# Fitting a nanobody to a MoaD/ThiS family protein

A methionine projects from a helix on this target, with a proline on one side and another methionine on the other. The target is a MoaD/ThiS family protein from Lutispora, possibly just one domain of it, and the binder is a nanobody. Every structure and binding outcome here is computed, with no experimental measurement.

Target sequence: MVKVRFFGMIRMKIKESSLEIEADSVSELLKKLPMMFAEIAPADLKNCIIYVNGTDIVKLKLYGTALKEGDEVQVFSPVAGG

Starting nanobody: QVQLVESGGGLVQAGGSLRLSCAASGATSILNAVTWFRQAPGKEREFVAAVALSDGSTTYLPSVKGRFTISRDNAKNTVYLQMSSLKPEDTAVYYCGGIEYDWDSDEDPDWYWGQGTQVTVSS

Here is the predicted structure of the unmutated complex.
């Protein structure tokens, strides 16, 4: 199980501060969210800044970043309304 | 066009079991996942369980994990929700939904919904 925390606009759409999800990569994690929340589309997620255990995935393997049990993923949607 | 039909709901005593079915027909190959939701009176609709149709991976609401199992029978185009150790708080109308989306597209996902099936768990 991976703990996922949401911030910014995405948090307002999901209406929960955190979730536990099974995923082996950031890509798999993000692809599951539209399946769980009808208000979420892939476009909402592609603009987000993502941290794994406090490290921006830009410094890791981007969406291919591996996840394991107990990892914490933070998803920040930009504040821009467009 | 995709049609989803739920069945298998009913009245059951606490601790009991039910199996819900979500029968899919039409262009079912377009679906990325089938997801069960539930809605109790006076509450918002809640995610329960999902199965991704590409790889069979599953996701559960934490409060039902270990008690509920989502599964798929590809030959019958049917997704099941096996519910065990039922509690009165599981009482709700259960809906199955199918989602179609393309991760590489900017278009919004399409959802296909069933009409729901009532599950009532008595103490």
């Amino acid at each position: 199980m991976v703990k996922v925390r949401f911030f910014g606009m995405i948090r307002m759409k999901i209406k929960e501060s955190s979730l536990e999800i099974e995923a082996d990569s950031v890509s798999e994690l993000l692809k599951k969210l539209p399946m769980m929340f009808a208000e979420i589309a892939p476009a909402d997620l592609k603009n987000c800044i993502i941290y794994v255990n406090g490290t921006d995935i830009v410094k890791l393997k981007l969406y291919g970043t591996a996840l394991k049990e107990g990892d914490e993923v933070q998803v920040f949607s930009p504040v821009a309304g467009g | 066009q995709v049609q989803l039909v739920e069945s298998g709901g009913g009245l059951v005593q606490a601790g009991g079991s039910l199996r819900l079915s979500c029968a899919a027909s039409g262009a079912t190959s377009i679906l990325n996942a089938v997801t069960w939701f539930r809605q109790a009176p006076g509450k918002e609709r809640e995610f329960v369980a999902a199965v991704a149709l590409s790889d069979g991976s599953t996701t559960y609401l934490p409060s039902v994990k270990g008690r509920f199992t989502i599964s798929r029978d590809n030959a019958k185009n049917t997704v099941y929700l096996q519910m065990s150790s039922l509690k009165p708080e599981d009482t709700a109308v259960y809906y199955c939904g199918g989602i179609e989306y393309d991760w590489d597209s900017d278009e919004d996902p399409d959802w296909y919904w069933g009409q729901g099936t009532q599950v009532t768990v008595s103490s």

Numbering runs sequentially along each chain and follows no antibody scheme. Each design modifies the incumbent, the best design so far. Changed residues always belong to the nanobody, and the partners they touch belong to the target.

## 1. Positions 58, 101 and 106

The changes are threonine 58 to asparagine, tyrosine 101 to aspartate and aspartate 106 to asparagine. Tyr101, in CDR3, hydrogen-bonds to the Lys31 backbone and rests on Pro34, Met35 and Pro42. Thr58 only grazes Lys32, and Asp106 grazes Ala43. Does this design outperform the start?

Prediction: No, it falls far short, with no reliable pose. Swapping a ring for a charge on a nonpolar patch is the likeliest cause.

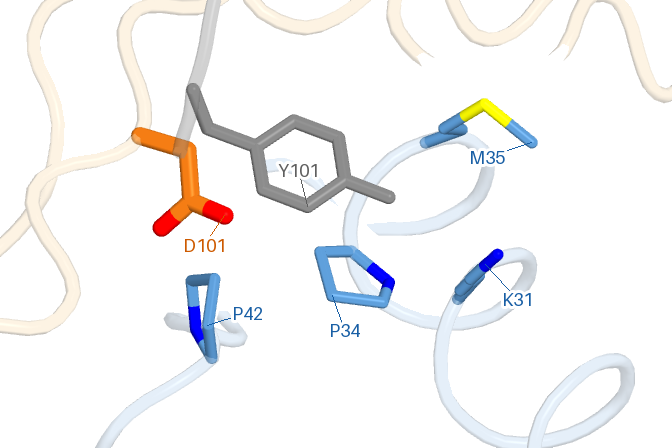
Tyrosine 101 to aspartate near Lys31, Pro34, Met35 and Pro42, with the old side chain gray, the new one orange and target residues blue. Here and below, any dashes link polar atoms that lie close in one sampled model; the text follows the consensus of the predictions, so the two can differ.

## 2. Positions 35, 99 and 103

Thr35 hydrogen-bonds to the Met35 backbone, and Ile99 touches Pro34 and Met35. Trp103 lies against Leu30, Lys31, Pro42, Leu45 and Lys46, making a backbone hydrogen bond to the last. Would threonine 35 to valine, isoleucine 99 to tyrosine and tryptophan 103 to phenylalanine tighten or loosen the grip?

Prediction: Loosen it greatly. No convincing pose emerges. Valine lacks the hydroxyl, tyrosine may crowd Met35, and phenylalanine covers less surface.

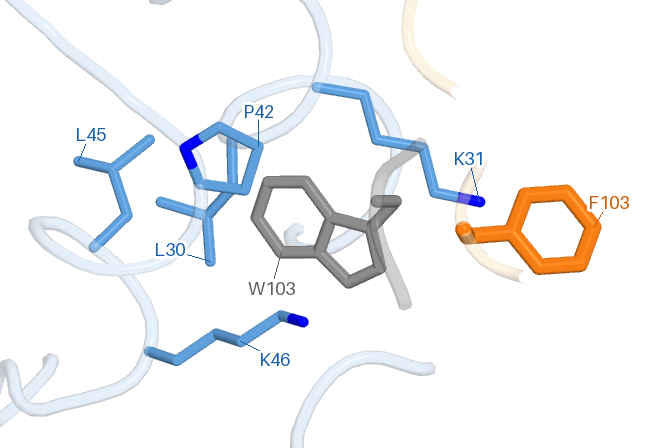
Tryptophan 103 to phenylalanine, overlaid on the earlier pose, near Leu30, Pro42 and Leu45.

## 3. Positions 57, 99 and 103

This design changes serine 57 to glycine, isoleucine 99 to leucine and tryptophan 103 to isoleucine. Ser57 skims Lys32, Ile99 meets Pro34 and Met35, and Trp103 covers the Leu30 and Leu45 patch. Is it worth synthesizing for tighter binding?

Prediction: No, it probably binds worse, and its placement is uncertain. Isoleucine may be too small to replace tryptophan's broad ring.

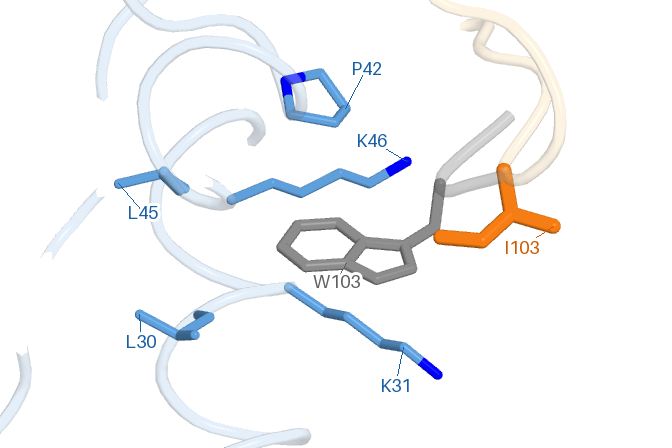
Tryptophan 103 to isoleucine, overlaid on the earlier pose, near Leu30, Leu45 and Lys46.

## 4. Positions 52, 59 and 99

Next come alanine 52 to valine, threonine 59 to glutamate and isoleucine 99 to valine. Ala52 and Ile99 flank Met35, while Thr59 hydrogen-bonds to Lys32 and touches Met36. Should binding hold, rise or fall?

Prediction: It rises substantially, making this the incumbent. Both valines contact Met35. Glu59 forms a salt bridge with Lys32, hydrogen-bonds to the Glu22 backbone and adds contact with Ile21. The nanobody's Arg45 also pairs with Glu39, though its Glu46 nears the like-charged Glu16. Snugger packing and charge pairing may both contribute.

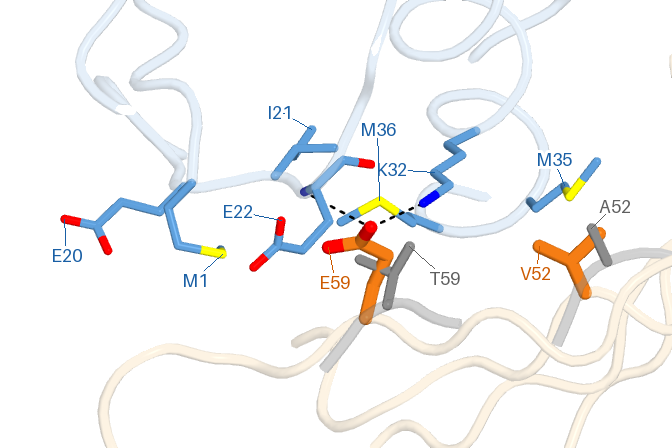
Threonine 59 to glutamate and alanine 52 to valine, near Glu22, Lys32, Met35 and Met36.

## 5. Positions 59 and 101

Glu59 pairs with Lys32, and Tyr101 spans Pro34, Met35 and Pro42. Do glutamate 59 to threonine and tyrosine 101 to glycine beat the incumbent?

Prediction: No, the design is much weaker and finds no dependable pose. Glycine leaves nothing to cover the prolines, which may matter more than the salt bridge.

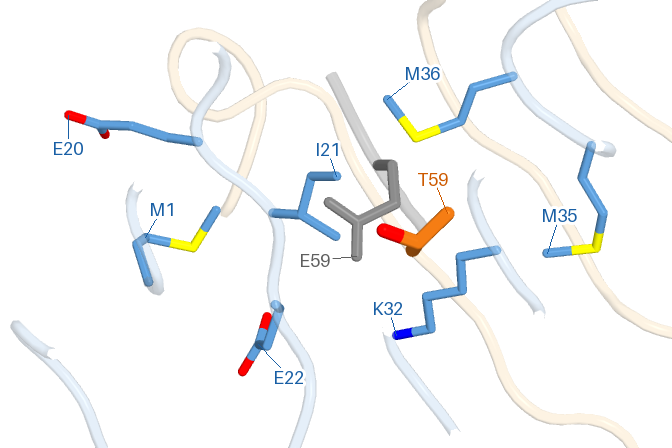
Glutamate 59 to threonine near Ile21, Glu22, Lys32 and Met36.

## 6. Positions 33, 35 and 101

The changes are alanine 33 to arginine, threonine 35 to valine and tyrosine 101 to tryptophan. All three original residues meet Met35, with Thr35 bonding to its backbone and Tyr101 to that of Lys31. Tighter or looser?

Prediction: Far looser, with the pose unresolved. Two bulkier side chains may overcrowd Met35, and valine again removes a hydroxyl.

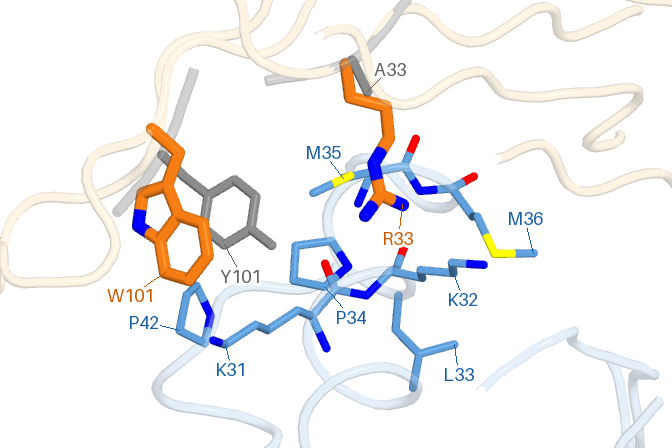
Tyrosine 101 to tryptophan and alanine 33 to arginine, overlaid on the earlier pose, near Lys31, Pro34 and Met35.

## 7. Positions 59 and 103

Glu59 holds Lys32, and Trp103 sits against Leu30, Pro42 and Leu45. Is a design with glutamate 59 to glutamine and tryptophan 103 to aspartate worth making?

Prediction: No, it probably binds much worse, and no clear pose appears. Despite nearby lysines, aspartate seems a poor match for a patch lined with leucines.

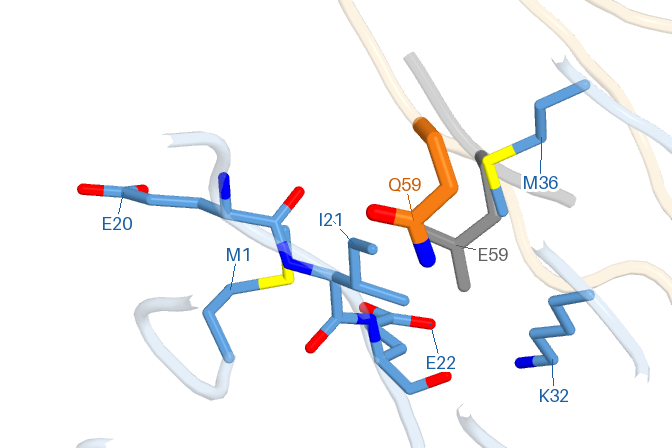
Glutamate 59 to glutamine near Glu22, Lys32 and Met36.

## 8. Positions 32 and 52

Asn32 in CDR1 and Val52 in CDR2 both lean on Met35. With asparagine 32 to aspartate and valine 52 to alanine, is binding kept, gained or lost?

Prediction: Much is lost, and the model cannot place the nanobody confidently. A charge beside methionine and thinner packing are both plausible costs.

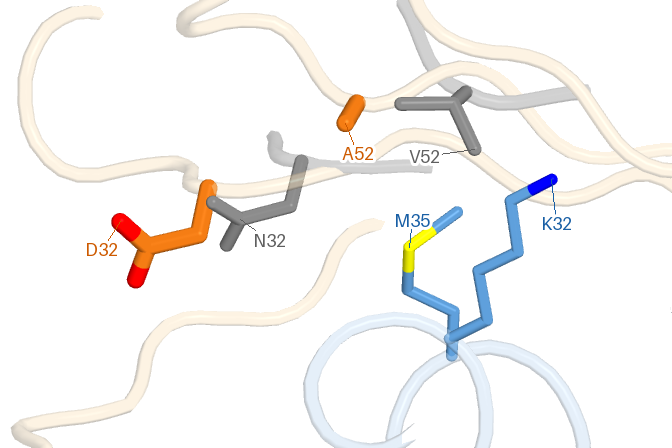
Valine 52 to alanine and asparagine 32 to aspartate, near Lys32 and Met35.

## 9. Positions 59, 99 and 111

Here the changes are glutamate 59 to leucine, valine 99 to methionine and tryptophan 111 to isoleucine. Glu59 bonds to Lys32 and Glu22, Val99 touches Met35, and Trp111 touches Met35 and Ala38. Does this outperform the incumbent?

Prediction: No, it trails badly. Leu59 keeps the packing without the polar bonds, and Met99 still meets Met35, but Ile111 reaches only Ala38. The nanobody's Phe37, Pro109 and Trp113 also lose contacts, suggesting a looser fit overall.

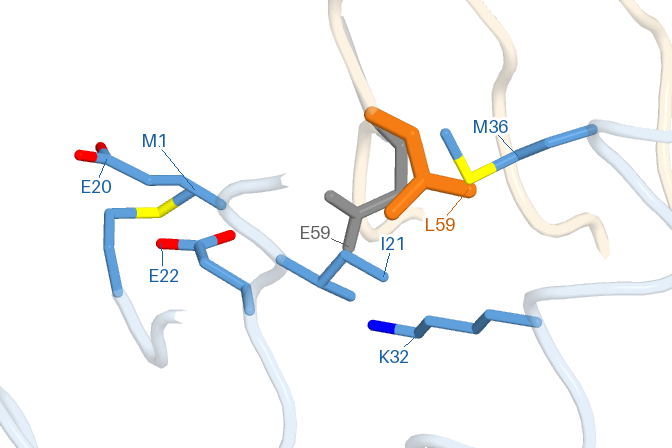
Glutamate 59 to leucine near Ile21, Lys32 and Met36.

## 10. Positions 29, 59 and 111

Ser29 has no lasting contact, Glu59 pairs with Lys32, and Trp111 covers Met35 and Ala38. What do serine 29 to aspartate, glutamate 59 to threonine and tryptophan 111 to tyrosine do to the grip?

Prediction: They loosen it considerably. Asp29 stays unengaged and Thr59 touches only Met36. Tyr111 hydrogen-bonds to the Pro34 and Met35 backbones, but the nanobody's Pro109 slips off Pro42 and its Trp113 off Ala38. The new bonds may not repay the lost packing.

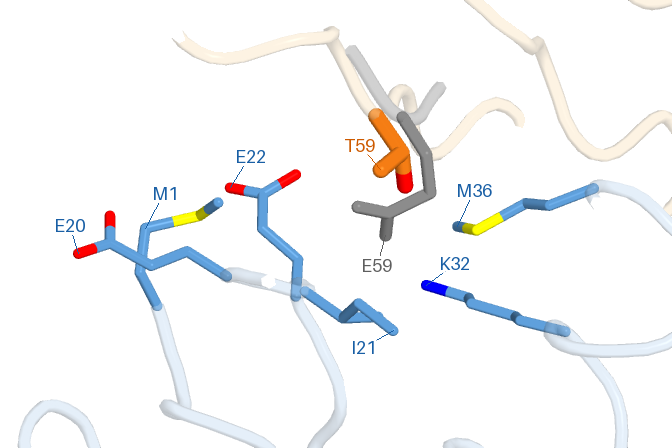
Glutamate 59 to threonine near Glu22, Lys32 and Met36.

## 11. Positions 32 and 59

This design combines asparagine 32 to serine with glutamate 59 to threonine. Asn32 touches Met35, while Glu59 engages Ile21, Glu22, Lys32 and Met36. Is it worth synthesizing?

Prediction: Yes, it probably binds better, and it becomes the incumbent. Ser32 stays on Met35 and Thr59 on Met36. Elsewhere in CDR2, Asp55 takes over the Lys32 salt bridge, Val52 gains contact with Lys32, and Ser57 meets Glu22. Glutamate is evidently dispensable at 59, which points to the accompanying changes in designs 5 and 10.

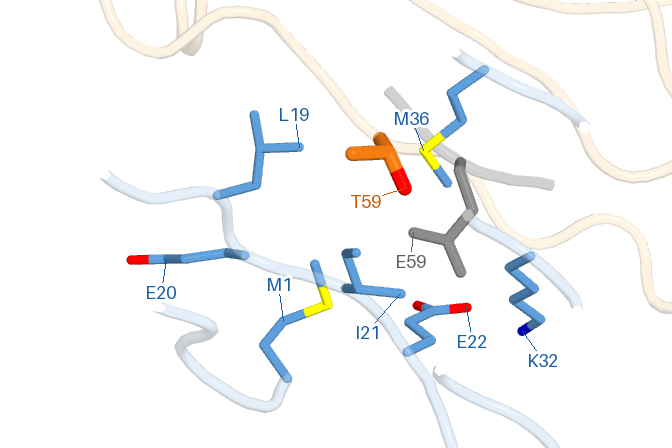
Glutamate 59 to threonine near Ile21, Glu22, Lys32 and Met36.

## 12. Positions 99, 109 and 111

Val99 touches Met35, Pro109 rests on Ala41 and Pro42, and Trp111 spans Met35, Met36 and Ala38. Should valine 99 to tryptophan, proline 109 to tyrosine and tryptophan 111 to tyrosine keep, gain or lose binding?

Prediction: A large loss, with no trustworthy pose. The new rings at 99 and 109 may simply not fit.

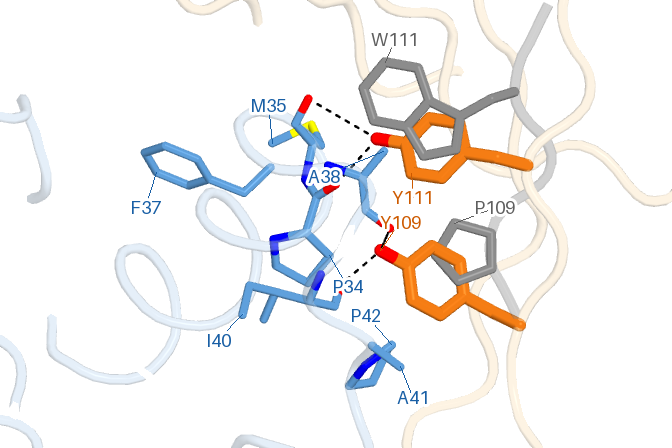
Proline 109 to tyrosine and tryptophan 111 to tyrosine, near Met35, Ala38, Ala41 and Pro42.

## 13. Positions 107 and 108

Glu107 has no consistent partner, and Asp108 just brushes Ala41. Do glutamate 107 to aspartate and aspartate 108 to glutamate improve on the incumbent?

Prediction: No, the design is far weaker. Local contacts are unchanged and do not explain this. Over in CDR2, Asp55 loses Lys32 and Ser57 loses Glu22.

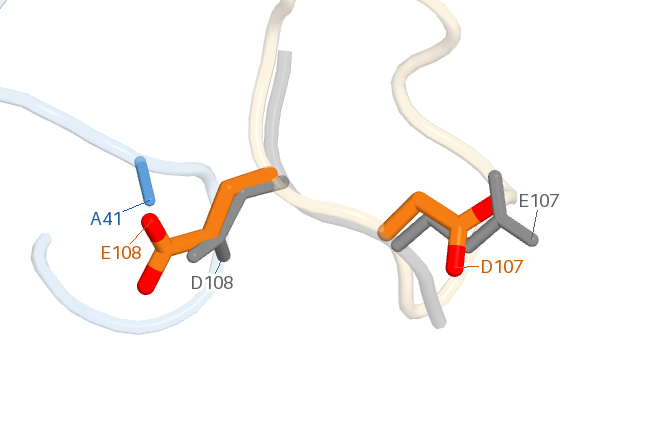
Aspartate 108 to glutamate and glutamate 107 to aspartate, shown with Ala41.

## 14. Positions 50 and 109

Ala50 lightly touches Met36, and Pro109 sits on Ala41 and Pro42. Would alanine 50 to leucine and proline 109 to isoleucine tighten or loosen the hold?

Prediction: Loosen it sharply. Leu50 reaches both methionines, but Ile109 moves to Pro34, and the nanobody's Ser32 and Phe47 lose Met35 and Phe37 respectively. Added bulk may be unseating the interface.

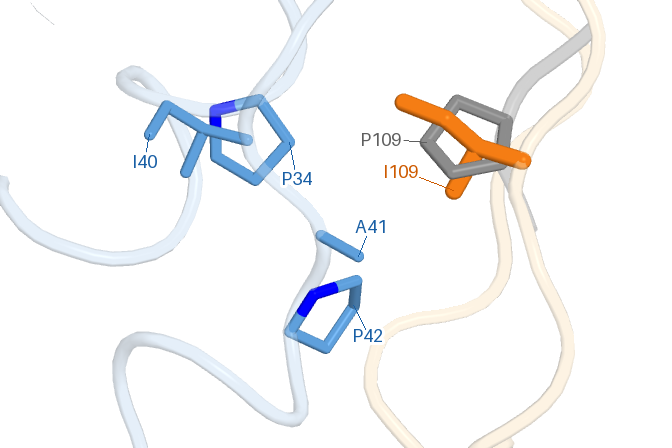
Proline 109 to isoleucine near Pro34, Ala41 and Pro42.

## 15. Positions 57, 58 and 109

Ser57 touches Glu22 and hydrogen-bonds to Lys32, Thr58 skims Met1 and Glu22, and Pro109 meets Ala41 and Pro42. Are serine 57 to arginine, threonine 58 to isoleucine and proline 109 to phenylalanine worth making together?

Prediction: No, binding looks far worse and the pose is undetermined. Arginine may repel Lys32, and proline may be needed to shape CDR3.

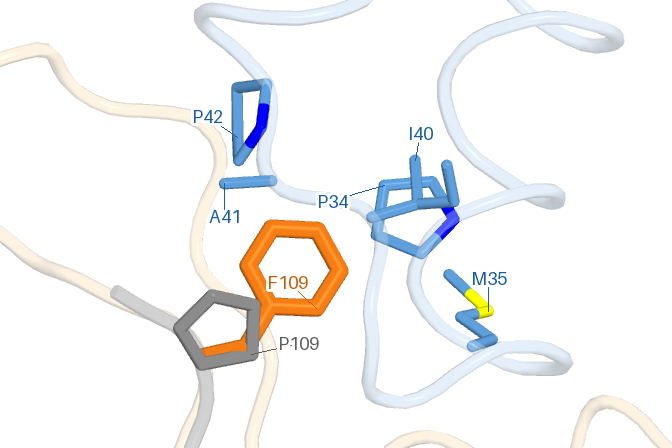
Proline 109 to phenylalanine, overlaid on the earlier pose, near Pro34, Ala41 and Pro42.

## 16. Positions 52, 99 and 101

The changes are valine 52 to alanine, valine 99 to leucine and tyrosine 101 to glycine. All three original residues touch Met35, with Val52 also reaching Lys32 and Tyr101 reaching Lys31, Pro34 and Pro42. Does binding hold, rise or fall?

Prediction: It falls steeply, and the pose shifts. Ala52 keeps only Met35, Leu99 adds Pro34, and Gly101 loses steady contact. New salt bridges to Lys31 and Glu22 apparently cannot make up for the lost packing.

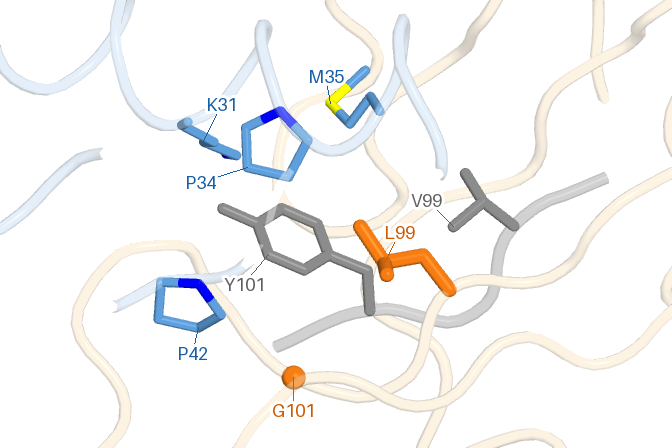
Tyrosine 101 to glycine and valine 99 to leucine, near Lys31, Pro34, Met35 and Pro42.

## What this target wants

The best overall is design 11, which carries asparagine 32 to serine, alanine 52 to valine and isoleucine 99 to valine, with Thr59 restored. It is predicted to bind far better than the start, and its modelled interface is moderately confident.

Final nanobody: QVQLVESGGGLVQAGGSLRLSCAASGATSILSAVTWFRQAPGKEREFVAAVVLSDGSTTYLPSVKGRFTISRDNAKNTVYLQMSSLKPEDTAVYYCGGVEYDWDSDEDPDWYWGQGTQVTVSS

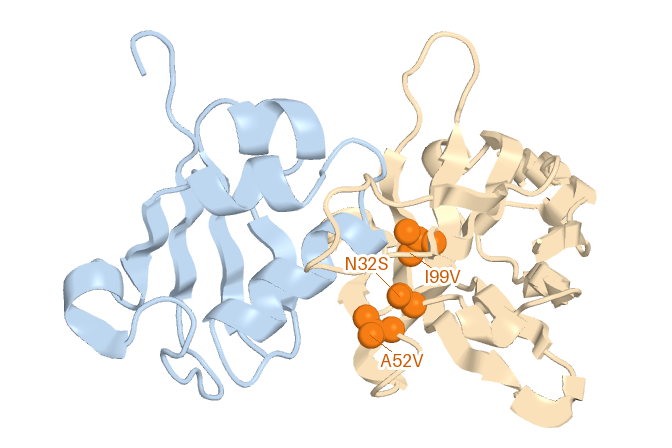
The final complex, with the target pale blue, the nanobody pale orange and side chains that differ from the start as orange spheres.

No change was tested alone against an incumbent, so these preferences are inferences. The predictions favor surrounding the target's Met35 with compact, uncharged side chains: Ser32, Ala33, Val52 and Val99, with Thr35 bonding to its backbone. They also favor keeping the CDR3 rings: Tyr101 over the target's prolines, Trp103 against Leu30 and Leu45, Pro109 on Ala41 and Pro42, and Trp111 across the methionines and Ala38.

The target's Lys32 appears to welcome an acidic partner from CDR2, either Asp55 or Glu59. The predictions argue against crowding the methionines, putting charges on the nonpolar patches, replacing those rings, or assuming that a CDR3 residue with little contact is free to change.